User: What chemical problem does this site pose for a nanobody? The target is a helix-turn-helix domain-containing protein from Xanthomonas oryzae, possibly just one domain of it.

Target sequence: MGRPAKPLVVSADDRVQLESMARSQSLPAALSRRAQMILRMADGEPQTAIAHRYGVSRPTVTLWRTRYRERGIAGLHNELKPGRPRTTR

Starting nanobody: QVQLVESGGGLVQAGGSLRLSCVVSGSYSSNYEVGWYRQAPGKQRELVAAIFSGGLTIYVDSVKGRFTISKDNAKKTVYLQMNSLKPEDTADYFCNLRSLDPSGSEVWGQGTQVTVSS

Co-folded model of the target and the binder:
């Protein structure tokens, strides 16, 4: 059993944007769901409860917390490591 | 068939500004994301900013407050306004269009070089 995770710190500016992402009907569902997870962690919901709620593994929840802590909201984006430049013209 | 053409790169002094353009030609989904990415020599390509068809934008922390992504639907163009440029912003800048429908497709531009001198 690992140590309990530290509470997630989310700035006021990030919270506003995460709430907009969580409510959005035009974003990919996965991105909106990740924003919801971050907001729940900021509100103190345990990662095990979040994993159960969204039907994902606990390591998946930990991944998104870590990416958010390291890179902010952009860390939730699927294209964090983009593919090679296209050579087709 | 979709093609992306970037322009607006160049050499600029630190503190200066540039506006990059990504002109989208061809037919593409009404639900999409356009992202600006950059790649410095010897480094992996990284996201800079993205704009979704609904207008929501995402920025990496290192450019927040300095860069603005926007779009002009009539011109089928996505812009990256880069203010307060720093030497660490030096890179090849690429735009990427990704369809957000279930069939999903992705197209990259050829890139435009930005060089910021101290």
């Amino acid at each position: 059993m690992g140590r309990p995770a530290k509470p997630l710190v989310v700035s006021a500016d990030d919270r506003v944007q995460l709430e907009s992402m969580a409510r959005s009907q035009s974003l990919p569902a996965a991105l909106s769901r990740r924003a919801q997870m971050i907001l729940r962690m900021a509100d103190g919901e345990p990662q095990t409860a979040i994993a159960h709620r969204y039907g994902v593994s606990r390591p998946t929840v930990t991944l998104w917390r870590t990416r958010y802590r390291e890179r902010g909201i952009a860390g939730l984006h699927n294209e964090l490591k983009p593919g090679r430049p296209r050579t087709t013209r | 068939q979709v093609q992306l053409v970037e322009s607006g790169g160049g050499l600029v002094q630190a503190g200066g500004s540039l506006r990059l353009s990504c002109v989208v030609s061809g037919s593409y989904s009404s639900n999409y994301e356009v992202g600006w990415y950059r790649q410095a020599p010897g480094k992996q390509r990284e996201l800079v900013a993205a704009i979704f068809s609904g207008g929501l934008t995402i920025y990496v922390d290192s450019v927040k407050g300095r860069f603005t992504i926007s779009k002009d639907n009539a011109k089928k163009t996505v812009y990256l306004q880069m203010n307060s440029l720093k030497p660490e912003d030096t890179a090849d800048y690429f735009c990427n269009l990704r369809s957000l429908d279930p069939s999903g497709s992705e197209v990259w531009g050829q890139g435009t070089q930005v060089t910021v001198s101290s």

Expert: The site mixes exposed nonpolar side chains with polar and charged ones, so a binder must cover the former without leaving the latter stranded from water. The target's Met21, Leu31 and Ala74 sit in helices, while Leu27, Pro28, His77 and Glu79 lie in loops. All structures and binding effects here are computed by a model, not measured. Numbering runs sequentially along each chain, with no antibody scheme.

User: What does Ala50→Thr, in the binder's CDR2, do?

Expert: Predicted affinity increases, and this candidate becomes the running best. Both alanine and threonine only graze the target's His77. The larger side chain may fill space better or steady its strand, but the contacts do not show why it helps.

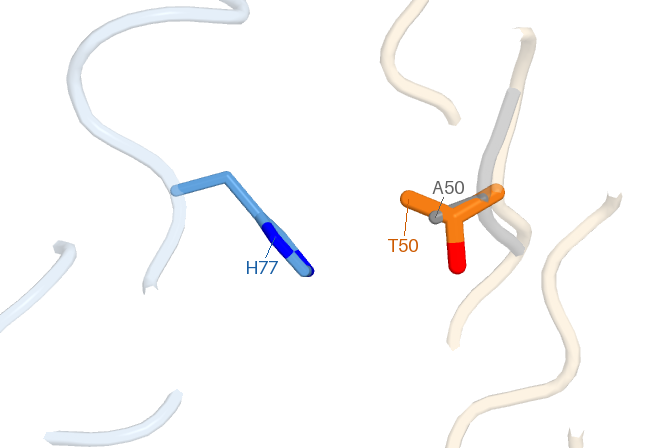
Ala50→Thr beside the target's His77, with the old side chain gray, the new one orange and target residues blue. In every panel, a dashed line is a polar contact in that particular model; the text goes by what most predictions agree on, which may be fewer bonds.

User: And Thr50→Asp at the same position?

Expert: That is computed to be strongly unfavorable, so Thr50 stays. Threonine lies at the edge of His77, whereas the aspartate candidate cannot be placed reliably on the target. A carboxylate may be too costly to shield from water where neutral alanine and threonine both fit.

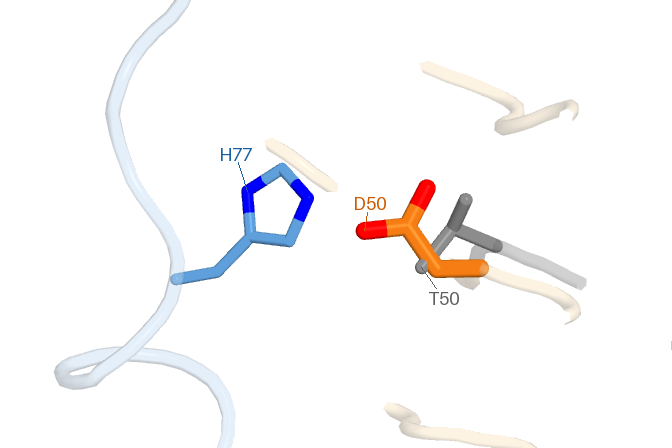
Thr50→Asp near the target's His77, laid onto the earlier design's pose.

User: How about Phe52→Thr + Leu56→Ile + Leu100→Ala?

Expert: The set is predicted to weaken binding greatly and is dropped. In the running best, CDR2's Phe52 covers the target's Leu27, Pro28 and Leu31, its Leu56 meets Met21 and Leu27, and CDR3's Leu100 rests on Pro28. The candidate has no trustworthy bound arrangement. Shrinking positions 52 and 100 plausibly strips away nonpolar cover, though no single edit can be blamed.

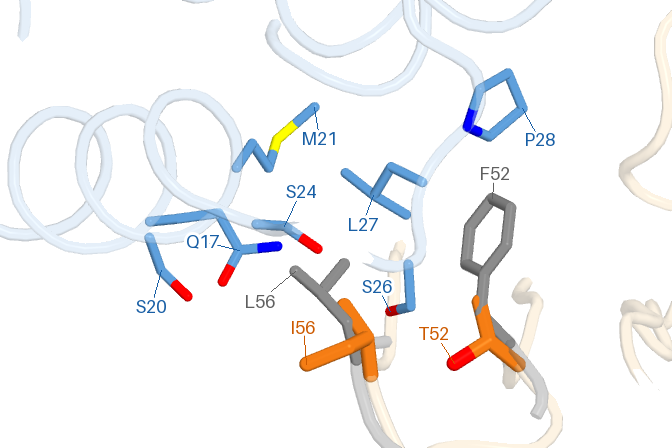
Leu56→Ile and Phe52→Thr near the target's Met21, Leu27 and Pro28, laid onto the earlier design's pose.

User: What about Glu106→Asp in CDR3?

Expert: It is predicted to strengthen binding, and Asp106 joins the running best. Neither residue holds a steady target contact in this comparison. In the starting design, Glu106 lies near the target's Glu79, so a shorter acid might ease repulsion, but that is only an inference.

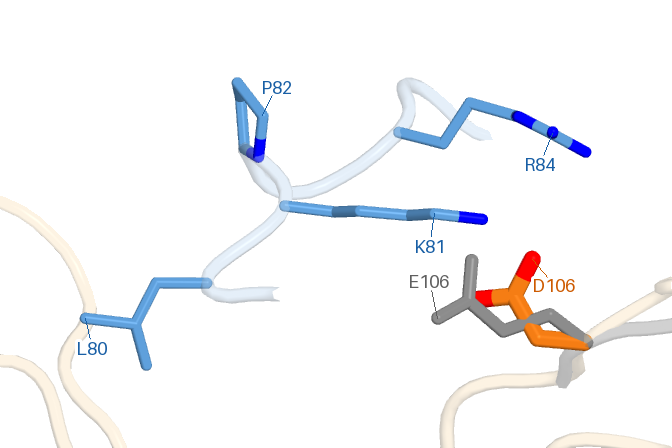
Glu106→Asp with the target's Leu80, Lys81, Pro82 and Arg84.

User: How does Ile58→Thr + Arg98→His + Asp106→Tyr fare?

Expert: Predicted affinity decreases sharply, and none of these edits is kept. Beforehand, CDR2's Ile58 lies against the target's helical Ile73 and Ala74, CDR3's Arg98 brushes His77 and Glu79, and Asp106 has no regular partner. Afterward, the model finds no convincing complex. Added polarity at 58, lost charge at 98 or bulk at 106 could each contribute.

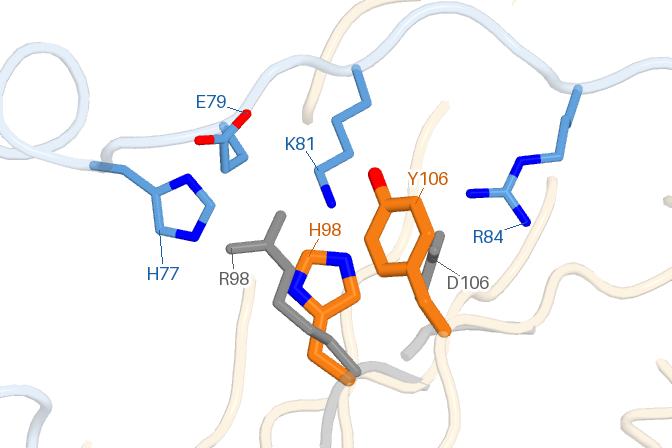
Arg98→His and Asp106→Tyr near the target's His77, Glu79, Lys81 and Arg84, laid onto the earlier design's pose.

User: And Arg98→Glu alone?

Expert: The charge reversal is computed to be highly unfavorable, so Arg98 remains. Its contacts with the target's His77 and Glu79 are light, yet with glutamate the binding geometry becomes uncertain. Arg98 forms a salt bridge with Glu79 in the starting design, which suggests that an acid here would be repelled.

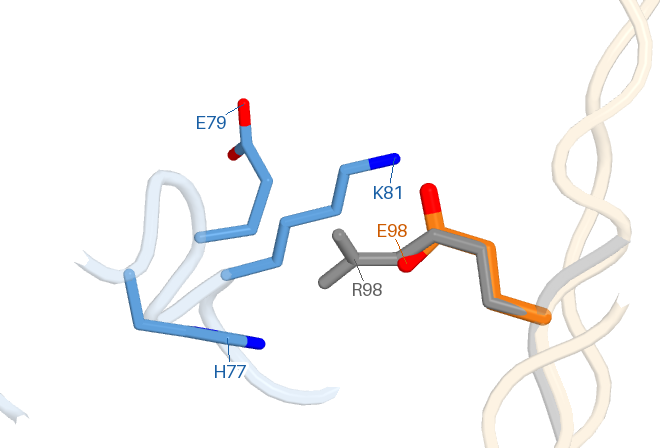
Arg98→Glu near the target's His77, Glu79 and Lys81, laid onto the earlier design's pose.

User: What comes of Tyr28→Phe + Leu56→Ile + Ser103→Gly?

Expert: Together they are predicted to strengthen binding, and all three enter the running best. The binder's Ile56 keeps leucine's contacts with the target's Met21 and Leu27 but loses the one with Ser20. Positions 28 in CDR1 and 103 in CDR3 make no lasting target contact before or after. Nonpolar fit or loop shape may improve, but the credit belongs to the set.

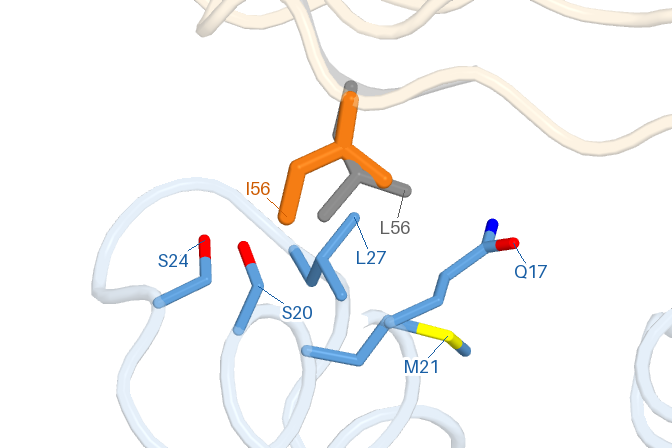
Leu56→Ile with the target's Gln17, Ser20, Met21, Ser24 and Leu27.

User: What happens with Leu100→Pro?

Expert: Predicted affinity decreases steeply, and Leu100 is retained. Leucine rests against the target's Pro28, while the proline candidate yields no dependable docking. Proline has less reach, lacks a backbone NH and restricts the chain, so it may both uncover Pro28 and distort CDR3.

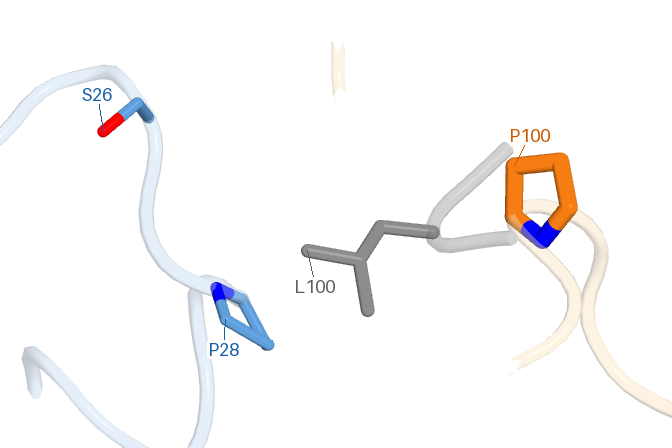
Leu100→Pro near the target's Ser26 and Pro28, laid onto the earlier design's pose.

User: And Ser105→Asp, also in CDR3?

Expert: Predicted affinity is essentially unchanged, and the running best keeps Ser105. Neither side chain engages the target steadily. Elsewhere, the binder's Arg98 comes near the like-charged Lys81 and loses the Asn78 backbone hydrogen bond and Leu80 contact it has in the running best. Framework Leu47 also leaves the target's Glu79. These shifts have little net effect.

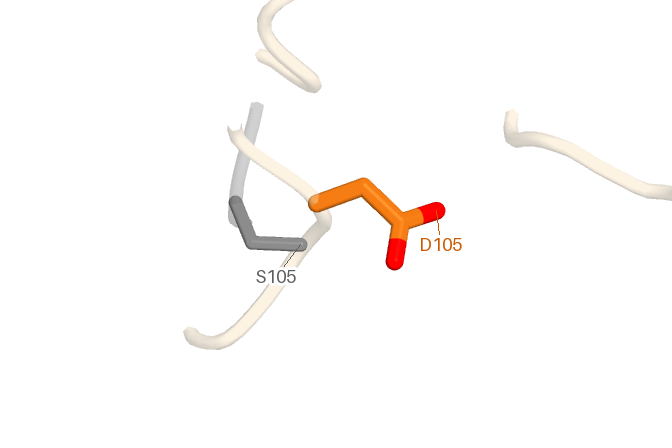
Ser105→Asp, with no target residue close enough to be drawn.

User: How about Thr50→Ala + Ile56→Phe + Asp106→Glu?

Expert: This combination is computed to be very unfavorable and is set aside. The binder's Phe56 touches the target's Leu27 but loses isoleucine's contact with Met21. Ala50 skims His77 as threonine does, and Glu106 gives up aspartate's light touch on Leu80. Two of the edits undo earlier predicted gains, so the ring need not be the cause.

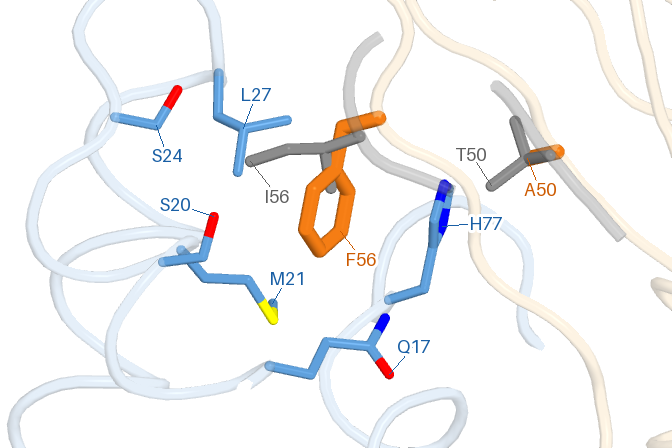
Ile56→Phe and Thr50→Ala with the target's Met21, Leu27 and His77.

User: What about Phe52→Tyr + Ile56→Phe + Asp106→Glu?

Expert: These edits are predicted to weaken binding, leaving the running best as it is. The binder's Tyr52 keeps phenylalanine's partners, and Phe56 reaches the target's Gln17 as well as Met21 and Leu27. Glu106 trades its touch on Leu80 for a place near Glu79, acid beside acid. Arg98 loses its hold on Asn78 and Leu80, and framework Trp108 leaves Leu80 too. Disturbance along this target loop may account for the decrease.

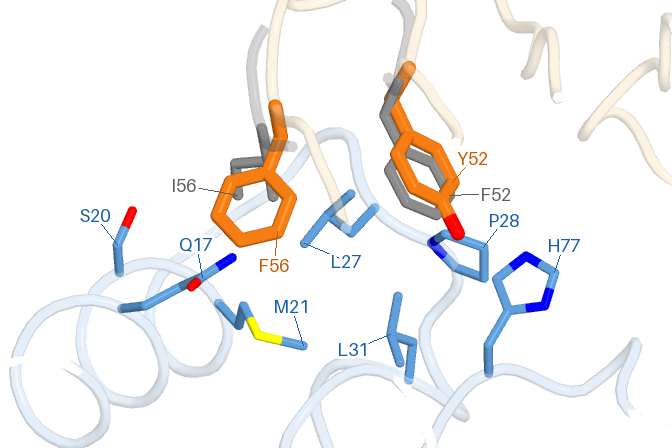
Phe52→Tyr and Ile56→Phe with the target's Gln17, Met21, Leu27, Pro28 and Leu31.

User: What does Ile58→Val do?

Expert: Predicted affinity decreases by a large margin, so Ile58 stays. Valine still meets the target's Ile73 and Ala74, and the contacts alone do not explain the drop. It is one carbon smaller, which may loosen a snug nonpolar fit against that helix.

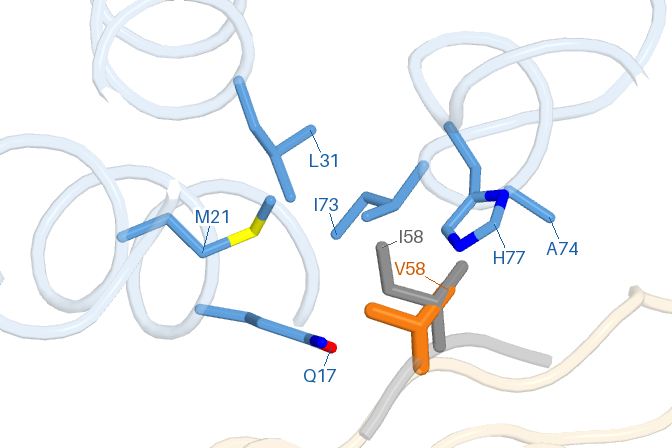
Ile58→Val with the target's Met21, Leu31, Ile73, Ala74 and His77.

User: And Phe52→Tyr by itself?

Expert: It is computed to be about neutral, and Phe52 is kept. Either ring covers the target's Leu27, Pro28 and Leu31, so the hydroxyl seems tolerated without adding anything, although the binder's Arg98 loses its hydrogen bond to the Asn78 backbone. This suggests that the decrease with Phe52→Tyr + Ile56→Phe + Asp106→Glu owes more to the other two edits.

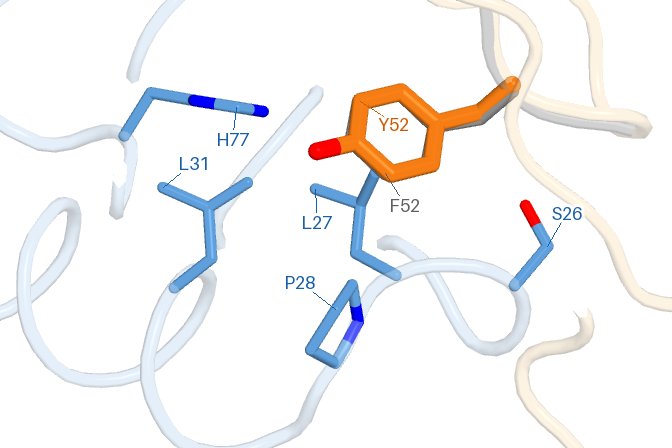
Phe52→Tyr with the target's Ser26, Leu27, Pro28, Leu31 and His77.

User: How does Gly54→Val in CDR2 fare?

Expert: The edit is predicted to weaken binding and is not carried forward. Glycine hardly reaches the target's Ser26, whereas valine presses against it, and the binder's Arg98 again loses its Asn78 hydrogen bond. The fuller contact may come at the price of crowding or backbone strain.

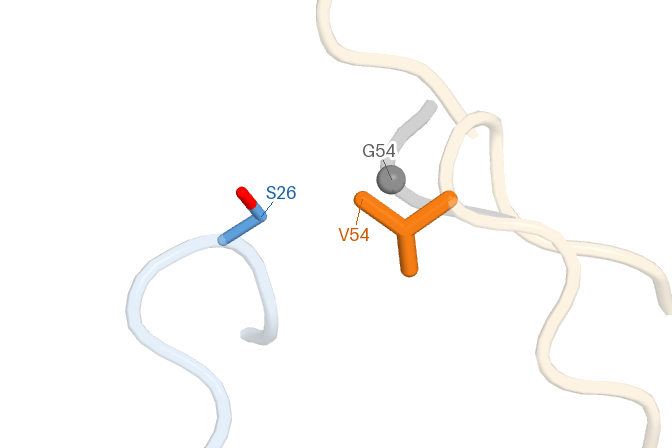
Gly54→Val beside the target's Ser26.

User: And Gly54→Ala?

Expert: Alanine is also computed to be unfavorable, so Gly54 remains. It brushes the target's Ser26 just as glycine does, leaving the contacts uninformative. Since both a methyl and a branched side chain fare worse, the loop may need a backbone shape that glycine adopts most easily.

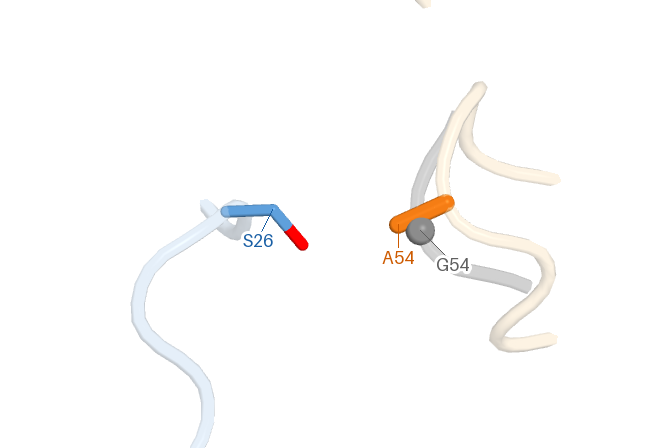
Gly54→Ala beside the target's Ser26.

User: What about Phe52→Tyr + Gly54→Ser + Ser105→Asp?

Expert: Predicted affinity decreases, and the running best stands. The binder's Ser54 gains a hydrogen bond to the target's Ser26, Tyr52 keeps the ring contacts, and Asp105 remains unpartnered. Framework Arg45 picks up the target's Pro85, but the binder loses Glu33's packing against His77, Leu47's against Glu79 and Lys64's salt bridge with Asp14. The edits at 52 and 105 are each neutral alone, so losing glycine is the likeliest cause, despite the new hydrogen bond.

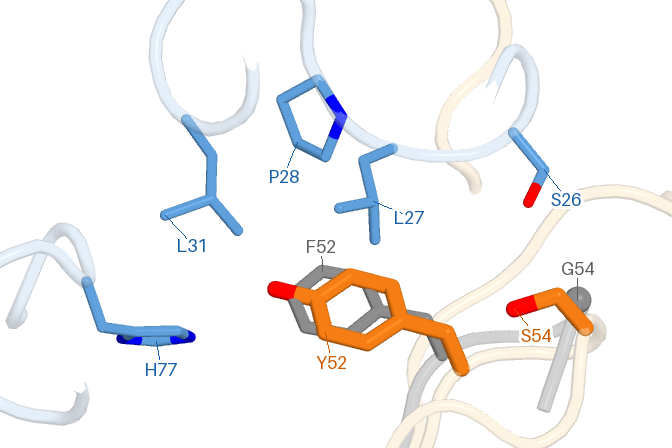
Phe52→Tyr and Gly54→Ser with the target's Ser26, Leu27, Pro28 and Leu31.

User: Which design is best overall?

Expert: The one carrying Tyr28→Phe + Ala50→Thr + Leu56→Ile + Ser103→Gly + Glu106→Asp. Its predicted affinity is far higher than the starting design's, with moderate confidence in the modelled interface.

Final sequence: QVQLVESGGGLVQAGGSLRLSCVVSGSFSSNYEVGWYRQAPGKQRELVATIFSGGITIYVDSVKGRFTISKDNAKKTVYLQMNSLKPEDTADYFCNLRSLDPGGSDVWGQGTQVTVSS

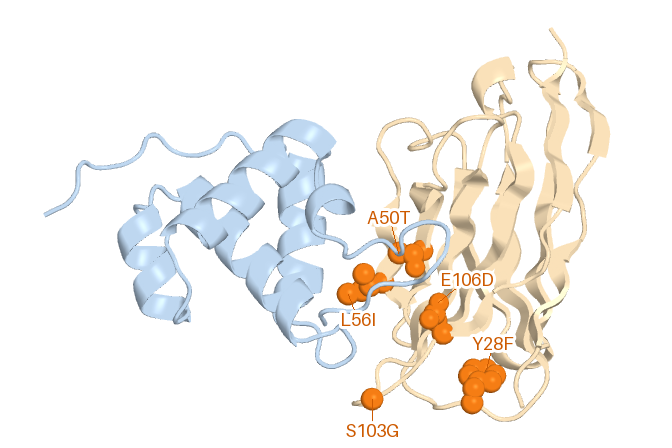
The whole final complex, with the target pale blue, the binder pale orange and side chains that differ from the start as orange spheres.

User: So what does this target want from a binder?

Expert: The predictions favor well-fitted nonpolar cover: an aromatic ring at binder position 52 over the target's Leu27, Pro28 and Leu31, isoleucine at 56 against Met21 and Leu27, isoleucine at 58 against Ile73 and Ala74, and leucine at 100 on Pro28. Along the target's loop from His77 to Leu80, they favor threonine at 50, arginine at 98 and the shorter acid at 106.

The modelled interface also includes hydrogen bonds from the binder's Glu33 to His77 and its Thr57 backbone to Gln17, the Lys64 salt bridge with Asp14, and framework contacts from Gln44, Leu47 and Trp108, none of which the edits test directly. The predictions argue against acids at 50 or 98, proline at 100, trimming Ile58 or replacing Gly54, even where a replacement adds a contact.